Student: The target is a CdiI immunity protein domain-containing protein from Pseudomonas.

Target sequence: MKDYYNIADIRSLLFVFDIENTDDEEREEIIVSKNVNDEKELSELFDVLIRPEFLVYKEKEREFLISTISYFLDVNDTFDQVFKKMTTYFDDEVIDQRKFMTILLGCLQRYQRDES

Starting minibinder sequence: GGLSDRDIRQVERIADALQDIVDREAETDLTPREMRKVRIVLRAANKMLRDAEDYDSADVDRLVRIGRTNADFLATGEGREFARILAER

Predicted structure:
């Protein structure tokens, strides 16, 4: 079970927000324009920057990523391993890490449904 | 895990240098983008100091690498002390 779901896969999806993902000033401006602690604005940010990256994955990989996030939410993970290791262009720190991940999960599930 | 005393001192110097720049923002020639990167690195440094037990020397190496992405800032007079601190790593 432990070797099955890997929390590091979540960091890979969120790399689009990472400060080391350089050379795209337009992306940076989009990121800083959104309040990541506001559900509507966060969902809009995911639609613009996460959805295209998520849809590059094959269907089985998309399903596995959704299952990974769902699993860690179900076992009451805090996602500290994700957020403590991230250095992002977000204008604010993420206040509620589990809420961030819950909103992400809902967005990914919608993107997957829309592709089927 | 955890940061060594040397690592803590290096991160503290990074934070102090960048905090000074943020405090004097109106006196700098930095662009908004350069200043944004200064604030991001400062926030990361302060997070490391707050939660030092959760980080290690590899994380400090990453912080230094991130600081180096602001190349134009590092070439300015305001960035010189920060660049000197990064070069120690």
């Amino acid at each position: 079970m432990k070797d099955y779901y890997n929390i590091a896969d979540i960091r890979s999806l969120l790399f689009v927000f990472d400060i080391e993902n350089t050379d795209d000033e337009e992306r940076e401006e989009i990121i800083v324009s959104k309040n990541v602690n506001d559900e509507k604005e966060l969902s809009e940010l995911f639609d613009v920057l996460i959805r295209p990256e998520f849809l590059v994955y094959k269907e089985k990989e998309r399903e596995f990523l959704i299952s990974t996030i769902s699993y860690f939410l179900d076992v009451n993970d805090t996602f500290d391993q994700v957020f403590k290791k991230m250095t992002t262009y977000f204008d604010d720190e993420v206040i509620d890490q589990r809420k961030f991940m819950t909103i992400l999960l809902g967005c990914l599930q919608r993107y997957q449904r829309d592709e089927s | 895990g955890g940061l060594s005393d040397r690592d803590i001192r290096q991160v503290e110097r990074i934070a102090d240098a960048l905090q000074d720049i943020v405090d004097r923002e109106a006196e700098t020639d930095l662009t908004p983008r350069e200043m944004r990167k200064v604030r991001i690195v400062l926030r990361a440094a302060n997070k490391m100091l707050r939660d030092a037990e959760d980080y290690d020397s590899a994380d400090v190496d990453r912080l230094v690498r991130i600081g180096r992405t602001n190349a134009d800032f590092l070439a300015t007079g305001e960035g010189r002390e920060f660049a000197r601190i990064l070069a120690e790593r």

All structures and binding effects here are computed predictions, not measurements.

The first candidate combines R33->F and K37->R in the binder's second helix. R33 lies against target E25 and forms a salt bridge with E28, while K37 only grazes target E28 and Y89. Tell me whether the pair affects binding.

Tutor: It seems to: predicted binding weakens. F33 rests against target E25 and E28 but has no charge to offer them. R37 picks up a salt bridge to E28 and contacts Y89. A greasy ring among acids is a plausible cause, though the two edits can't be separated.

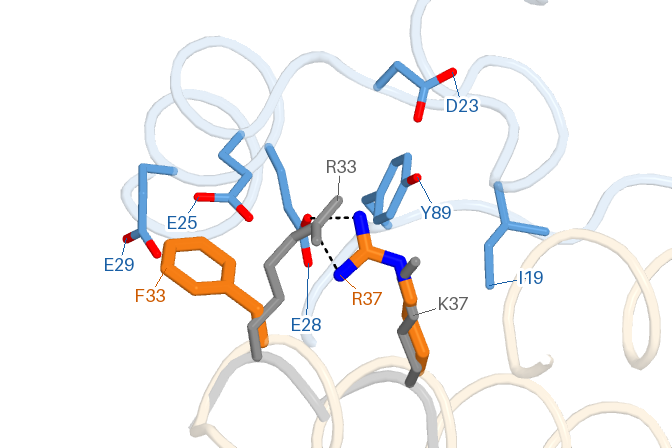
R33->F and K37->R near target E25, E28 and Y89, with old side chains gray, new ones orange and target residues blue. Here and below, any dashes link polar atoms that lie close in one sampled model; a bond that most other predictions lack is treated as absent in the text.

Student: A75, in the third helix, has no lasting contact with the target. Does A75->G sacrifice binding strength?

Tutor: No, predicted strength is preserved. G75 makes no lasting contact either. Glycine tends to loosen helices, but any such cost doesn't show here.

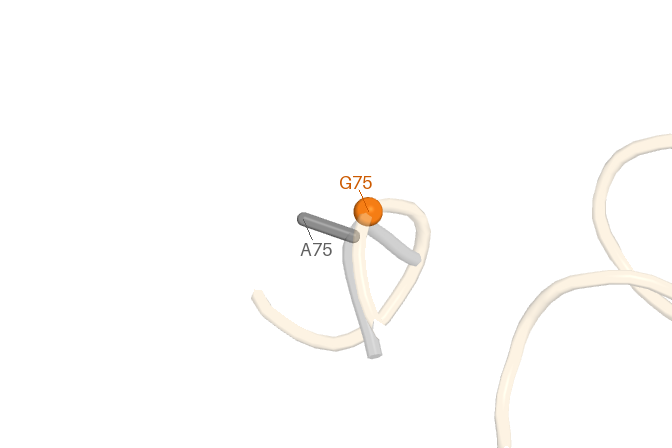
A75->G, with no target residue close enough to be drawn.

Student: R62, also in the third helix, brushes target E20, K85 and T87. Should R62->Y be avoided?

Tutor: Not necessarily; it's neutral in the predictions. The tyrosine lies against target E20 and T87 and hydrogen-bonds to the T87 backbone, while binder K37 gains a salt bridge to target E28. Those additions may merely offset the loss of a positive charge near E20. We keep R62.

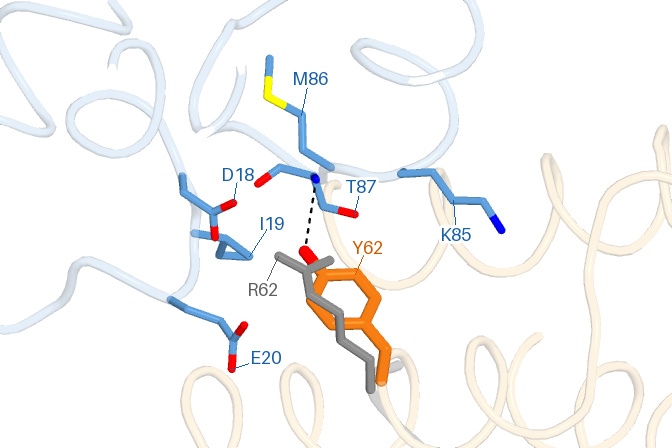
R62->Y beside target E20, K85 and T87.

Student: R36, in the second helix, makes salt bridges with target E28 and E29 and leans on V32. Is the R36->F variant an improvement over the working design?

Tutor: No, it's a predicted step backward. The ring keeps the contact with target V32 and reaches Y89 and D91, but the salt bridges are gone. This spot appears to value positive charge over extra nonpolar contact.

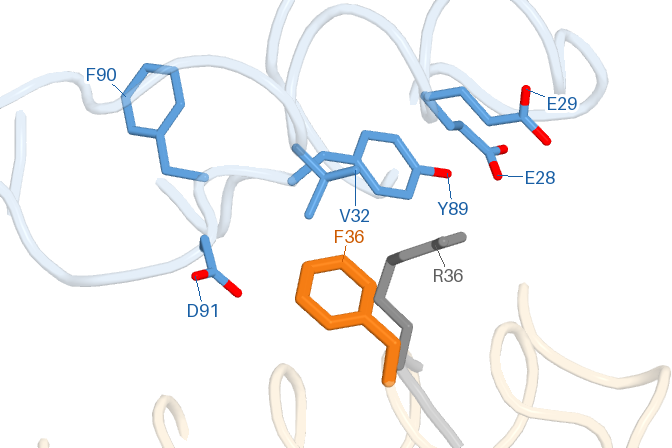
R36->F among target E28, E29, V32, Y89 and D91.

Student: Y55, in the loop between the second and third helices, rests against target K84 and hydrogen-bonds to its backbone. What verdict would you give Y55->D?

Tutor: Neutral; computed binding is flat. The aspartate trades those contacts for a salt bridge with target K85. Elsewhere, binder R33 pairs with target D23, and binder R36 meets target Y89. The gains and losses seem to cancel, and Y55 stays.

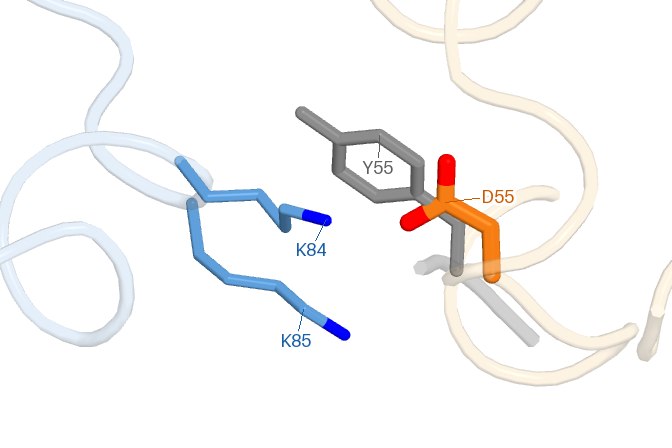
Y55->D next to target K84 and K85.

Student: Back to R36, with its bridges to target E28 and E29 and its contact with V32. Is R36->E a gain-of-affinity edit?

Tutor: No, it reduces predicted affinity. The complex has no reliable modelled arrangement, so I can't describe new contacts. A glutamate facing the target's glutamates would be repelled, which fits the idea that this position needs positive charge.

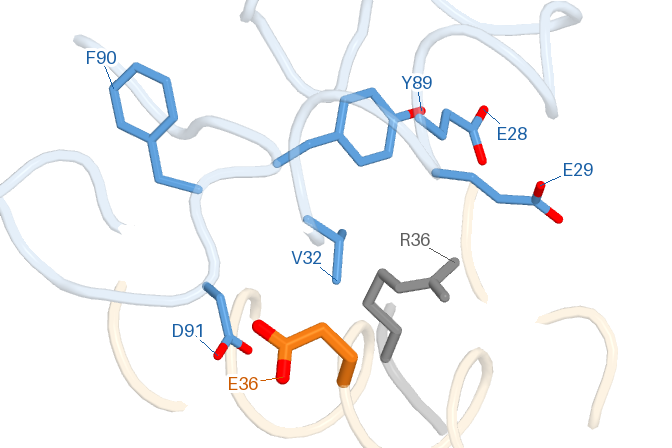
R36->E near target E28, E29 and V32.

Student: The next candidate has D59->W and R65->H, both in the third helix. D59 lies against target K85 in a salt bridge, and R65 bridges to target E20. Tell me whether these affect binding.

Tutor: They seem to: computed binding weakens, and the binder's placement becomes uncertain. Tryptophan is uncharged and histidine mostly so, so both charge pairs are probably lost. I can't say which matters more.

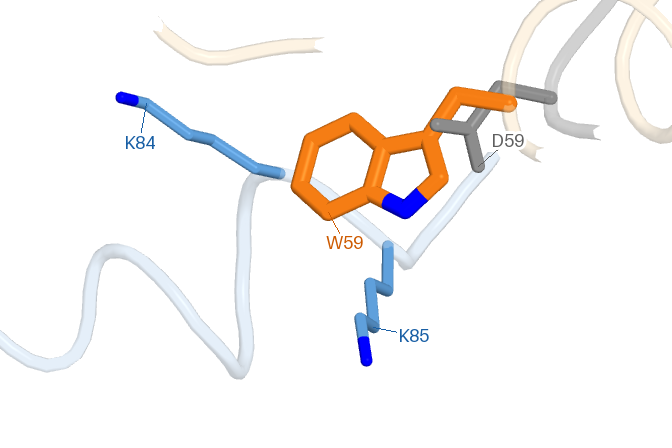
D59->W, one of this candidate's edits, near target K84 and K85.

Student: I40, in the second helix, nestles against target I19 and Y89. Does I40->G sacrifice binding strength?

Tutor: Yes, a great deal of predicted strength is lost, and no dependable docking emerges. Isoleucine suits this hydrophobic patch on an otherwise highly charged surface. Glycine probably leaves a cavity there and may also weaken the helix.

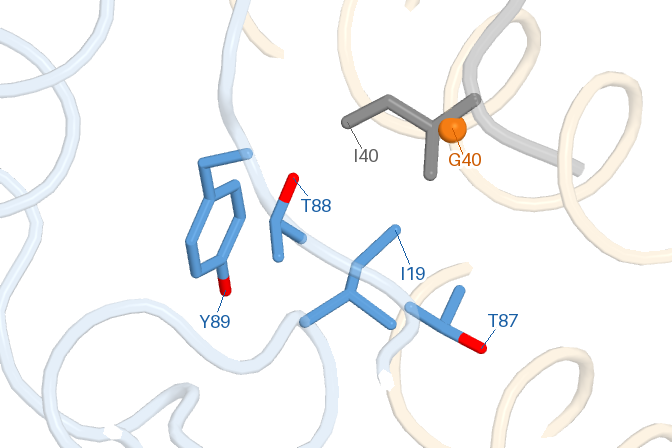
I40->G facing target I19, T87, T88 and Y89.

Student: Now take R33->E with R43->P, both in the second helix. R33 touches target E25 and bridges to E28. R43 hydrogen-bonds to the backbone of target F90 and D91 and lies along E93. Should this pair be avoided?

Tutor: Yes, predicted binding drops sharply, leaving no trustworthy picture of the contacts. E33 would bring negative charge to an acidic patch. Proline can't supply arginine's hydrogen bonds and tends to break helices. Either edit could account for the drop.

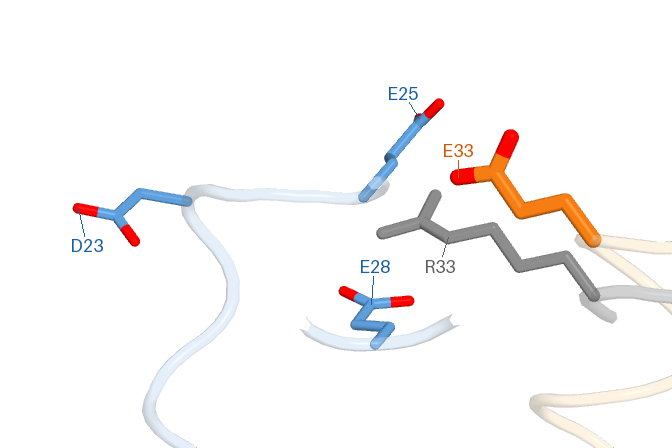
R33->E, one of this candidate's edits, near target D23, E25 and E28.

Student: D51, in the loop after the second helix, only skims target K84. Is the D51->S variant an improvement over the working design?

Tutor: No, it's predicted to be on par. Serine skims K84 too, so there seems to be little to gain or lose. D51 remains.

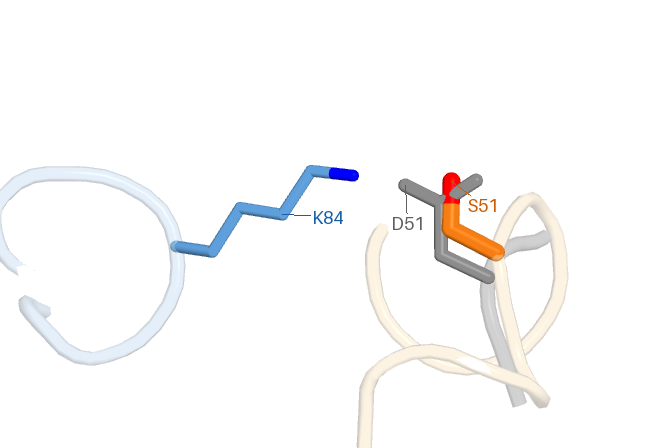
D51->S near target K84.

Student: R36 pairs with target E28 and E29 and touches V32, while I66, in the third helix, sits against target I19, E20 and T87. What verdict would you give R36->L together with I66->K?

Tutor: Very unfavourable; predicted binding goes far down, and the binder has no well-defined position. Leucine removes the charge at 36, as the other replacements there do. Lysine may also force a charge against the nonpolar I19 of the target, but its share of the loss is unknown.

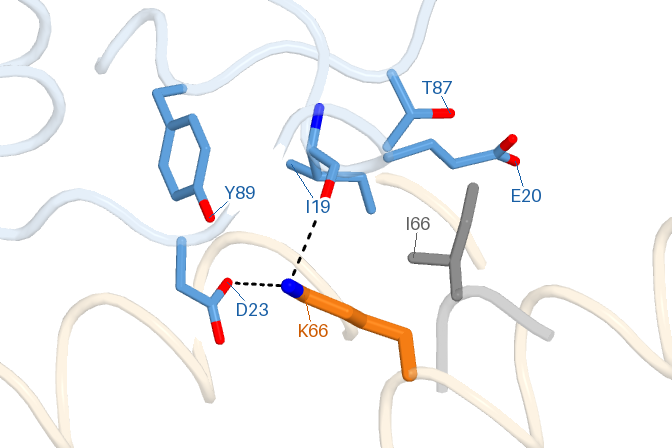
I66->K, one of this candidate's edits, near target I19, E20, T87 and Y89.

Student: R50, late in the second helix, forms a salt bridge with target E93. Is R50->L a gain-of-affinity edit?

Tutor: No, predicted affinity is unchanged. Leucine makes no lasting target contact, but binder R43 takes up a salt bridge with E93. The original bridge looks dispensable, although we keep R50.

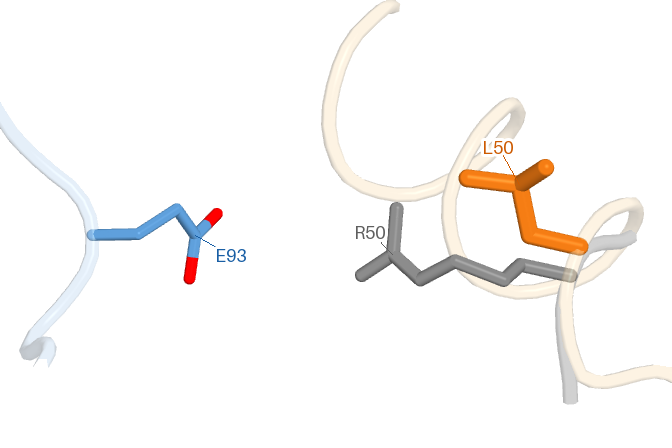
R50->L near target E93.

Student: K47, in the second helix, hydrogen-bonds to the backbone of target F83 and lies against K84. Tell me whether K47->Q affects binding.

Tutor: It seems to: predicted binding improves. Glutamine only grazes target F83, K84 and E93, while binder R33 gains a salt bridge to target D23. The local contacts don't explain the gain, but removing a positive charge beside K84 may relieve repulsion. The working design now carries K47->Q.

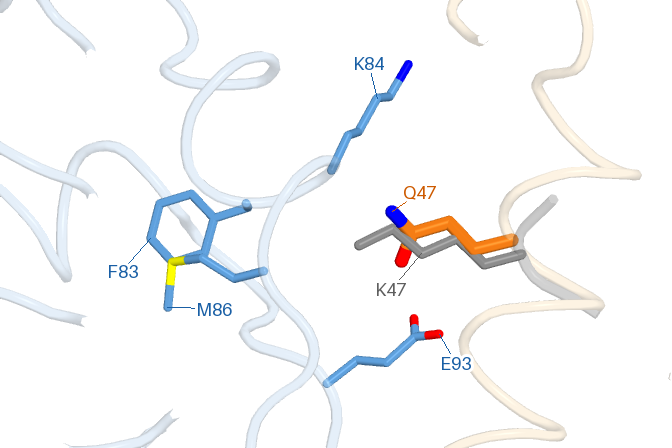
K47->Q among target F83, K84, M86 and E93.

Student: On that background, consider D59->W with N70->W. D59 bridges to target K85, and N70, further along the third helix, contacts target I19. Does the pair sacrifice binding strength?

Tutor: Yes, heavily, according to the predictions. W59 rests on target K85 without a salt bridge, and W70 scarcely reaches I19. Binder R33 and R36 lose their bridges to target D23 and E28 respectively, and binder R43 loses its hydrogen bond to the target's D91 backbone. The bulky rings may shift the whole binder. Both candidates containing D59->W fare worse, but neither tests it alone.

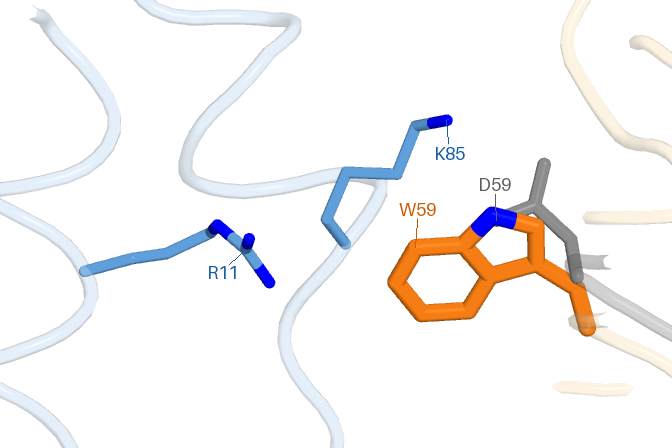
D59->W, one of this candidate's edits, near target R11 and K85.

Student: In the working design, R33 bridges to target D23 and E28 and touches E25, and D51 now lies against target K84 in a salt bridge. Should R33->K with D51->E be avoided?

Tutor: Yes, computed binding drops, although both charges are retained. K33 bridges to target E25 and E28 but not D23, and E51 still pairs with K84. Binder R36 also loses its bridge to target E28. Arginine's broad, forked tip may organize this acidic cluster better than lysine, though E51 could contribute to the loss.

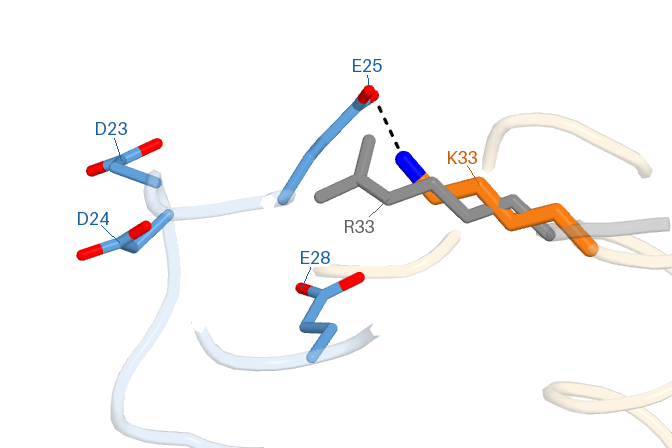
R33->K, one of this candidate's edits, near target D23, D24, E25 and E28.

Student: D5, in the first helix, has no lasting target contact. D54, in the loop after the second helix, touches target K84 and forms a salt bridge with it. Is the variant with D5->A and D54->F an improvement over the working design?

Tutor: Yes, a predicted improvement. A5 still makes no lasting contact, while F54 spreads across target D80, Q81, K84 and K85. Binder D51 loses its close packing with K84 but keeps the salt bridge. Long side chains such as lysine have nonpolar stems on which a ring can rest, so F54 is the likelier contributor, though it isn't tested alone. Both edits join the working design.

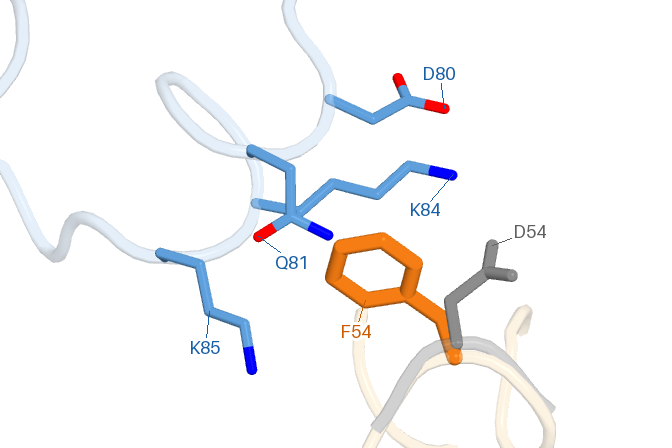
D54->F, one of this candidate's edits, beside target D80, Q81, K84 and K85.

Student: R50 still bridges to target E93. What verdict would you give R50->V?

Tutor: Neutral; predicted binding is flat. Valine, like leucine, makes no lasting target contact, again suggesting that this bridge adds little. R50 stays.

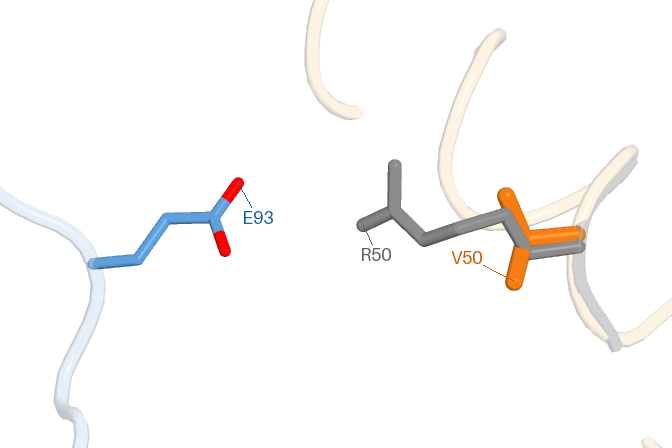
R50->V near target E93.

Student: Which design comes out best overall?

Tutor: The one carrying D5->A, K47->Q and D54->F. It is predicted to bind far better than the starting design, with a confidently modelled interface.

Final sequence: GGLSARDIRQVERIADALQDIVDREAETDLTPREMRKVRIVLRAANQMLRDAEFYDSADVDRLVRIGRTNADFLATGEGREFARILAER

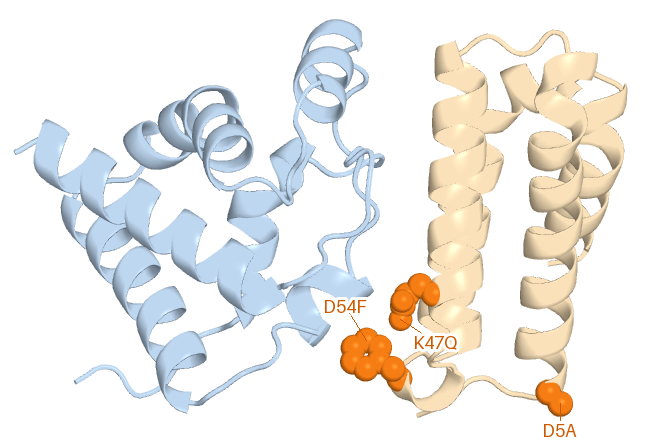
The final complex, with the target pale blue, the binder pale orange and the side chains that differ from the start as orange spheres.

Student: So what does this target want from a binder?

Tutor: The predictions favor a hydrophobic anchor surrounded by well-placed charges. Binder I40 covers target I19 and Y89, with binder I66 alongside. Binder R36 meets target E28 and E29, and binder R33 reaches D23 and E28. The evidence is firmest for a substantial nonpolar side chain at 40 and a positive one at 36, since edits there are tested alone.

The modelled interface also uses binder R43 against the target's F90 and D91 backbone, binder R62 and R65 against target E20, and binder D59 against target K85. Around target K84, the predictions favor neutral glutamine at binder position 47 and, less certainly, an aromatic ring at 54. Binder positions 50, 51, 55, 62 and 75 tolerate the single edits tried.

They disfavor stripping the side chain from 40 and removing or reversing the charge at 36. From combined edits, they also caution against replacing R33, proline at 43, lysine at 66, histidine at 65 and tryptophans at 59 and 70.